# Reshaping a minibinder for a DUF3805 protein, one side chain at a time

The target is a DUF3805 domain-containing protein from Methanomassiliicoccales, and the sequence used here may be just one domain of it. Its binding site spans a set of strands rich in aromatic and other nonpolar side chains, with a lysine- and arginine-bearing helical edge and acidic loops nearby.

Target sequence: MTDAKGIMERFIRDYYGMFGKFKIDEDSDESYATASSPDGDSTSMVGLEISTNADSDFESKCDFIKTKQKRLGPMGNAESFIYPSGFDEHYGVILNYDIHGKKGGFFYYTGRKGCLTVSIQAYHTQAMEAIPESERNALIDAVFSAIKR

The starting minibinder, 89 residues long: MELRKLVIIVPYQEKKLPEFQEAKELFEQIKSLEVEDGKLRITVEFLEDEKEEADFILEFIFSLVRFMNKRVKVTVELDGEATEEILKV

All structures and binding effects described here come from computation, and none has been measured.

At the start, the binder's second helix supplies much of the interface. Its F56 and F60 lie against nonpolar target surface, while its E59 pairs with the target's K68 and R71. Each mutant is compared with the parent sequence, meaning the best design up to that point.

## 1. L64F

Binder L64, in the second helix, rests against target Y123. Taken alone, the L64F mutant may well bind as tightly as the parent sequence, according to the prediction.

Phenylalanine meets the same tyrosine, so the larger ring seems to find nothing extra to hold. Leucine stays.

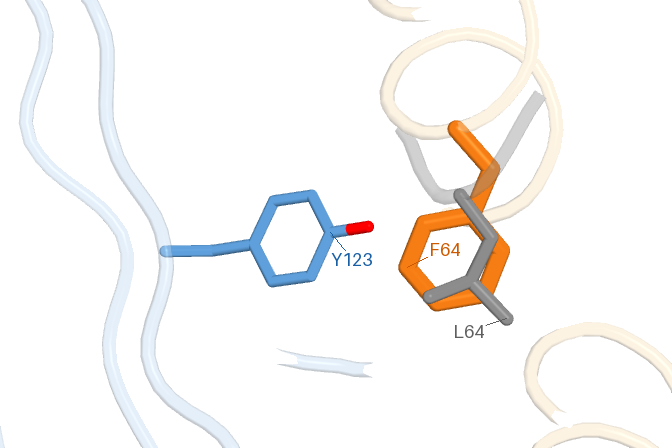
L64F beside target Y123, with the old side chain in gray, the new one in orange and target residues in blue. Here and below, any dashes link polar atoms that lie close in one sampled model; the description keeps to bonds found in a majority of the models.

## 2. L64I

The same leucine next to target Y123 now becomes isoleucine, which branches closer to the backbone. The mutant's predicted affinity probably stays level with that of the parent sequence.

Isoleucine only grazes Y123, while binder R66 picks up contacts with target Y32 and F64. Position 64 appears to tolerate several nonpolar shapes, and the parent sequence is unchanged.

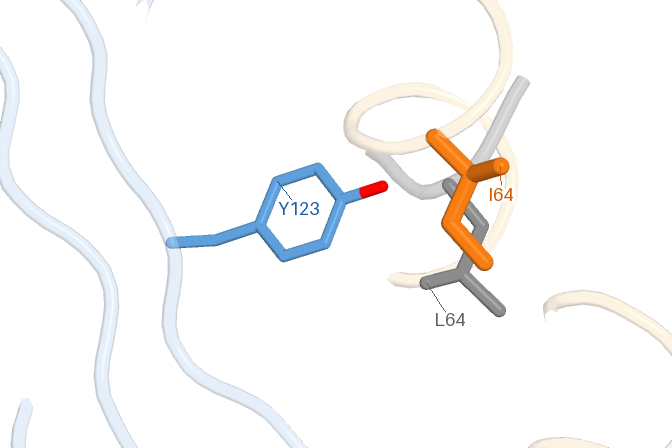
L64I beside target Y123.

## 3. E52V

Binder E52, in the second helix, only brushes target P74 and M75. The computed effect of E52V is neutral for binding.

Valine settles against both residues, and binder D55 gains a salt bridge to target R71. The added contacts bring no clear benefit, for reasons the structure leaves open, and the change is not kept.

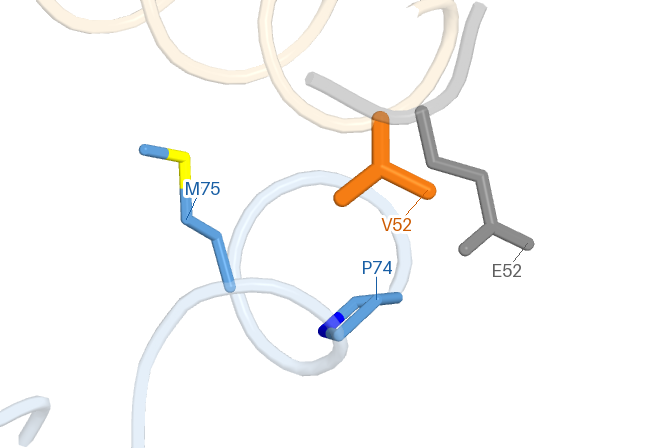
E52V with target P74 and M75.

## 4. E19Y

Binder E19, in the first helix, makes glancing contact with target T43. Taken alone, E19Y is predicted to bind far more tightly than the parent sequence.

Tyrosine lies against target S44, M45 and Y123 and hydrogen-bonds to the S44 backbone. The likely advantage is that its ring covers nonpolar surface while its hydroxyl finds a polar partner. This mutant becomes the parent sequence.

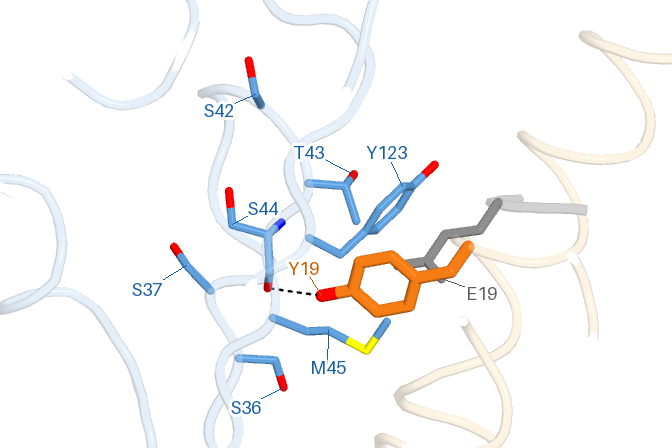
E19Y among target residues including T43, S44, M45 and Y123.

## 5. F67N

Binder F67, in the second helix, nestles among target M45, V46, F106, Q121, A122 and Y123. With F67N, modelled affinity probably sinks below that of the parent sequence.

Asparagine reaches only M45 and Q121. A small polar amide presumably cannot fill this largely nonpolar patch as a ring does, so F67 stays.

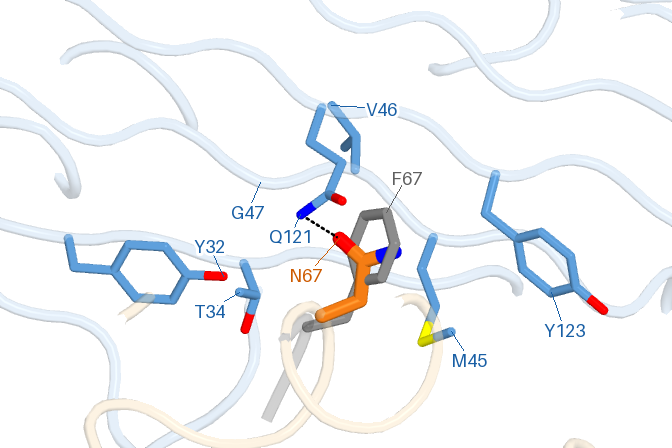
F67N with target residues including M45, V46, Q121 and Y123.

## 6. E59V

Binder E59, in the second helix, forms salt bridges with target K68 and R71 and also touches L72. The predicted effect of E59V is strongly unfavorable for binding.

Valine still touches target R71 and L72 but has no charge to offer. A new salt bridge from binder D55 to that arginine evidently does not compensate, which suggests that an acid is especially well placed at position 59. Glutamate is retained.

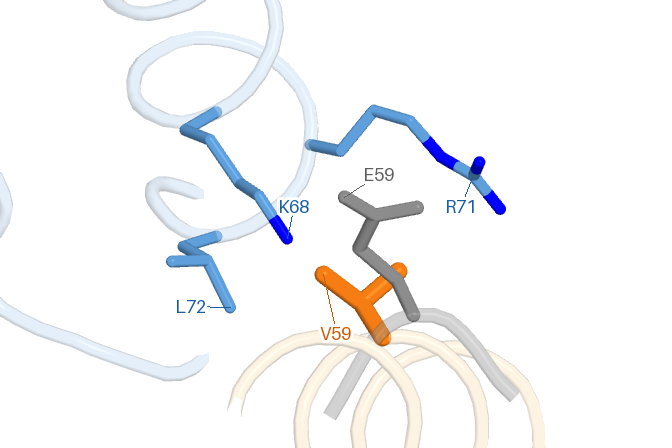
E59V facing target K68, R71 and L72.

## 7. K15A

Binder K15, in the first helix, has no lasting contact with the target in this parent sequence. Taken alone, K15A may well bind just as tightly, by the computed estimate.

Alanine makes no lasting contact either, so trimming the side chain seems to cost little here. The change is not carried forward.

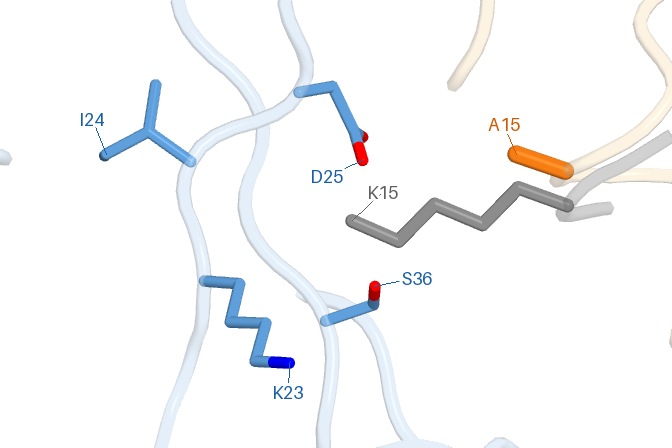
K15A with target K23, I24, D25 and S36.

## 8. Y19K

Binder Y19 hydrogen-bonds to the target's S44 backbone and leans on S44, M45 and Y123. The Y19K mutant's predicted affinity probably falls far below that of the parent sequence.

Lysine bonds to the backbone of target S37 instead and touches T43 and M45, leaving S44 and Y123 behind. Since both glutamate and lysine trail tyrosine, this spot seems to prefer a broad ring to a flexible chain of either charge. Y19 stays.

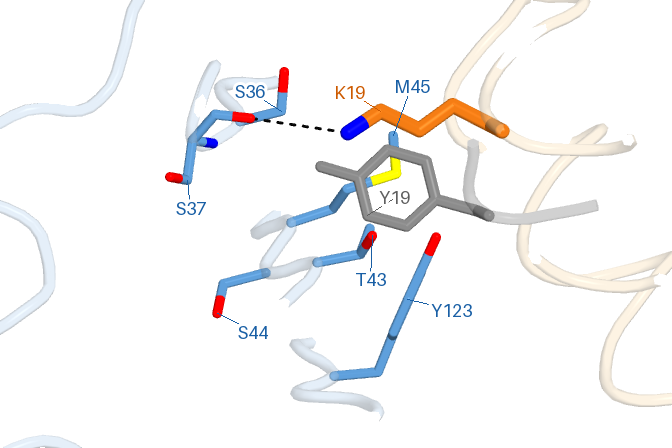
Y19K with target S36, S37, T43, S44, M45 and Y123.

## 9. S63H

Binder S63, in the second helix, hydrogen-bonds to target K68 and sits against F106. The modelled effect of S63H is strongly unfavorable for binding.

Histidine touches and bonds to target Y108 instead, and binder Y19 loses its hold on target S44 and Y123. Extra bulk here may shift the binder enough to disturb its first helix. Serine is kept.

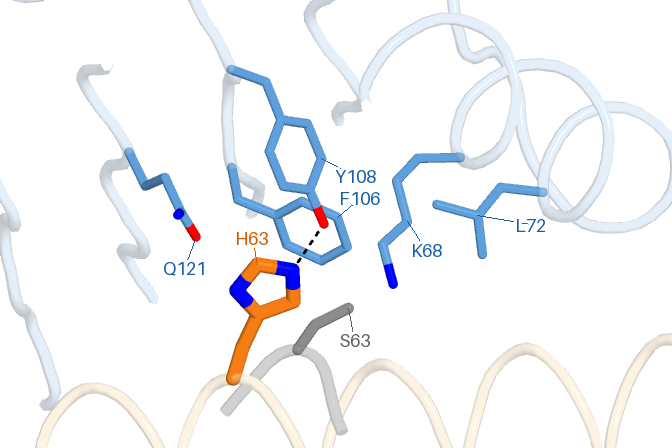
S63H among target K68, L72, F106, Y108 and Q121.

## 10. F27Y

Binder F27 sits in a loop against target I99, and F27Y adds a hydroxyl to its ring. Taken alone, this mutant is expected to bind far less tightly than the parent sequence.

The I99 contact survives, but binder Y19, F60 and S63 lose touch with target Y123, Y97 and F106, respectively. One possibility is that the hydroxyl fits poorly in nonpolar surroundings and unsettles the wider interface. F27 remains.

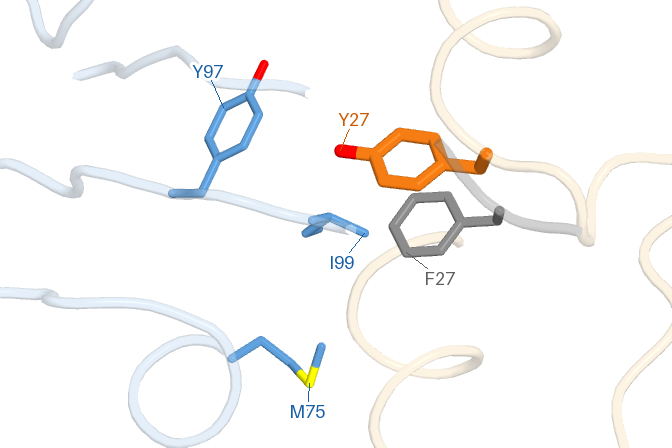
F27Y with target M75, Y97 and I99.

## 11. F62R

Binder F62, in the second helix, scarcely reaches target K68. The computed effect of F62R is favorable for binding.

The contacts do not explain this well, because the new arginine lies near the like charge of target R71. Binder P18 does gain a contact with target S42, and a polar residue may suit a spot where the ring did little. F62R joins E19Y in the parent sequence.

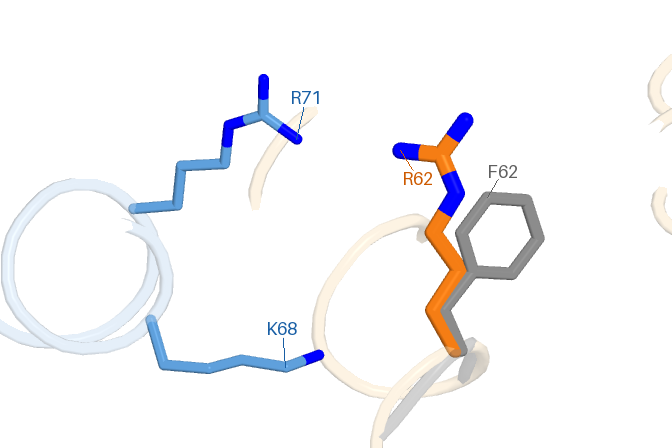
F62R near target K68 and R71.

## 12. N69Y

Binder N69, in the loop after the second helix, hydrogen-bonds to target D27. With N69Y, predicted affinity probably drops far below that of the parent sequence.

Tyrosine gives up that bond and only skims target Y32, while binder K16 loses contact with target M45. The compact amide probably suits the acidic loop better than a bulky ring does. N69 stays.

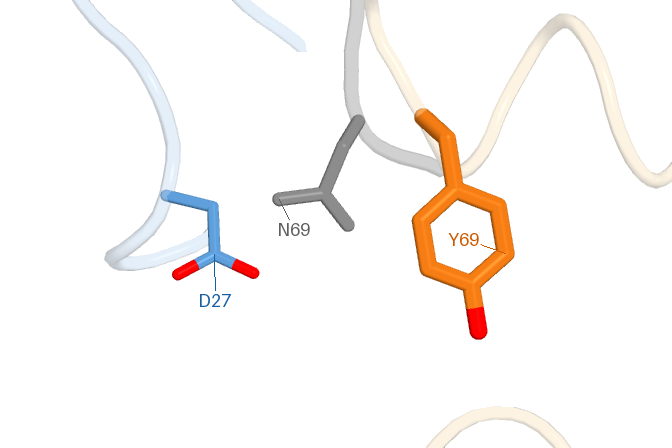
N69Y beside target D27.

## 13. K16R

Binder K16, in the first helix, forms a salt bridge with target D25 and lies along M45. Taken alone, K16R may well bind far less tightly than the parent sequence in the prediction.

Arginine preserves the salt bridge but loses M45, and binder Y19 and R66 lose hydrogen bonds to target S37 and Y32. Charge alone seems insufficient, and lysine's slimmer shape may matter too. The change is dropped.

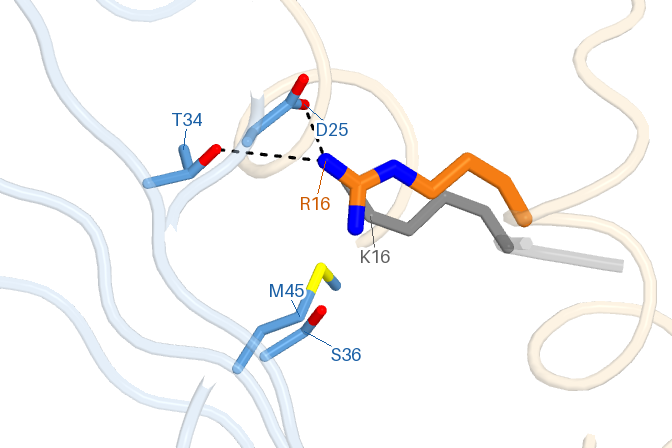
K16R with target D25, T34, S36 and M45.

## 14. K16L

The same binder lysine, spanning target D25 and M45, now becomes leucine. This mutant's computed affinity probably sinks far below that of the parent sequence.

Leucine cannot form the salt bridge and hardly reaches M45. Together with K16R, this suggests that the position needs both a charged tip and a hydrocarbon stem that fits along the methionine. Lysine stays.

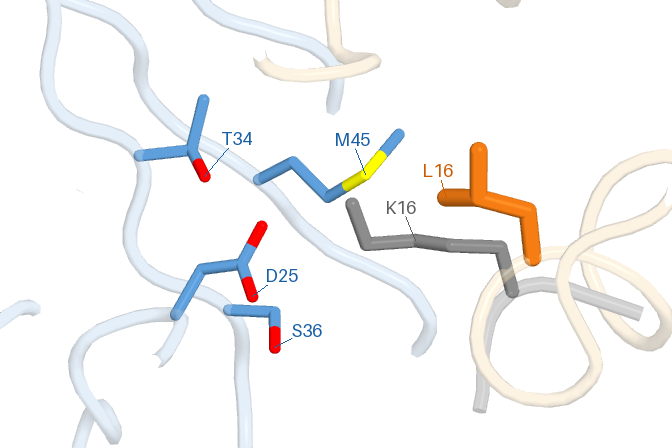
K16L with target D25, T34, S36 and M45.

## 15. R66Q

Binder R66, in the second helix, touches target F64 and hydrogen-bonds through its backbone to target Y32 and Q121. The predicted effect of R66Q is favorable for binding.

Glutamine keeps those contacts and adds a hydrogen bond to target K68. A neutral amide can accept a bond from a lysine that arginine would tend to repel, which plausibly explains the gain. R66Q enters the parent sequence.

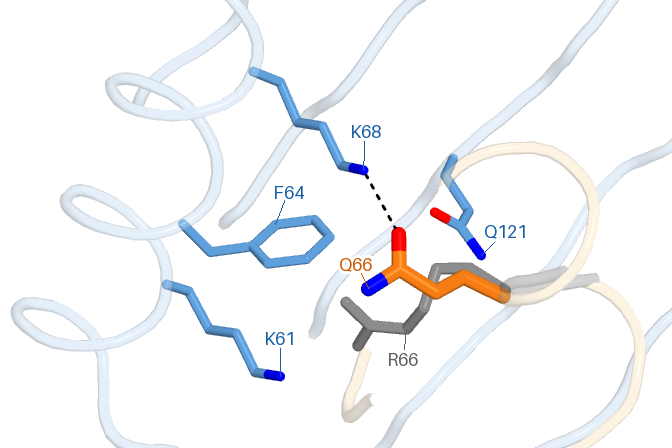
R66Q with target K61, F64, K68 and Q121.

## 16. K70R

Binder K70, a loop residue, rests against target Y32 and E49 and forms a salt bridge with the latter. Taken alone, K70R is predicted to bind less tightly than the parent sequence.

Arginine keeps Y32 but loses E49, and the backbone of binder Q66 no longer bonds to target Q121. Its longer reach and broader tip probably put the charge in a less useful place. K70 is retained.

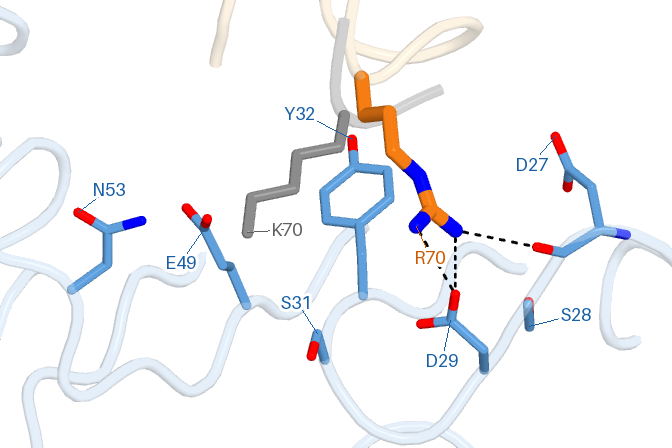
K70R among target residues including D27, Y32 and E49.

## What this target wants from a binder

The best design overall is E19Y+F62R+R66Q, which is predicted to bind far more tightly than the starting design and has a confidently modelled interface.

Final sequence: MELRKLVIIVPYQEKKLPYFQEAKELFEQIKSLEVEDGKLRITVEFLEDEKEEADFILEFIRSLVQFMNKRVKVTVELDGEATEEILKV

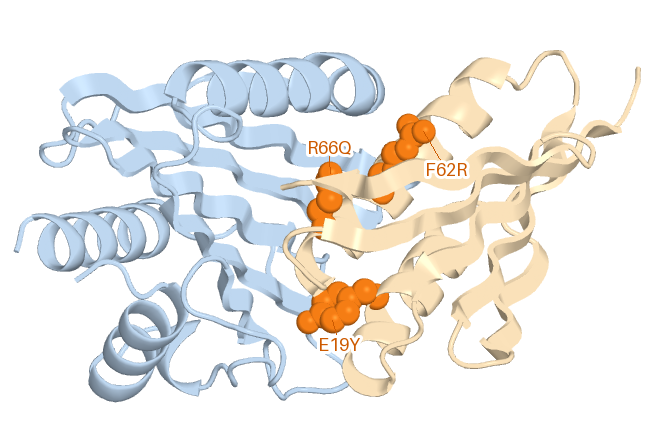
The whole final complex, with the target in pale blue, the binder in pale orange and the side chains of E19Y+F62R+R66Q as orange spheres.

Over the target's strands, the predictions favor well-fitted aromatic rings. That means tyrosine at binder position 19, reaching target S44, M45 and Y123, and phenylalanine at positions 27 and 67. Binder L26, F56 and F60 extend this nonpolar face, although no mutant tests them.

Around that face, the predictions favor closely matched polar partners. Binder E59, S63 and Q66 all engage target K68, and E59 also pairs with target R71. The target's acidic D25, D27 and E49 are best served, among the residues tried, by binder K16, N69 and K70, respectively. Arginine is preferred to phenylalanine at binder position 62, though the reason is unclear.

Binder positions 15, 52 and 64 tolerate the changes tried, although K15 does form a salt bridge with target D25 in the final model. Elsewhere on the binder, the predictions argue against removing the acid at 59, giving up the rings at 19 or 67, adding bulk at 63 or 69, or adding a hydroxyl at 27. They also favor keeping lysine over arginine at 16 and 70, where shape appears to matter alongside charge.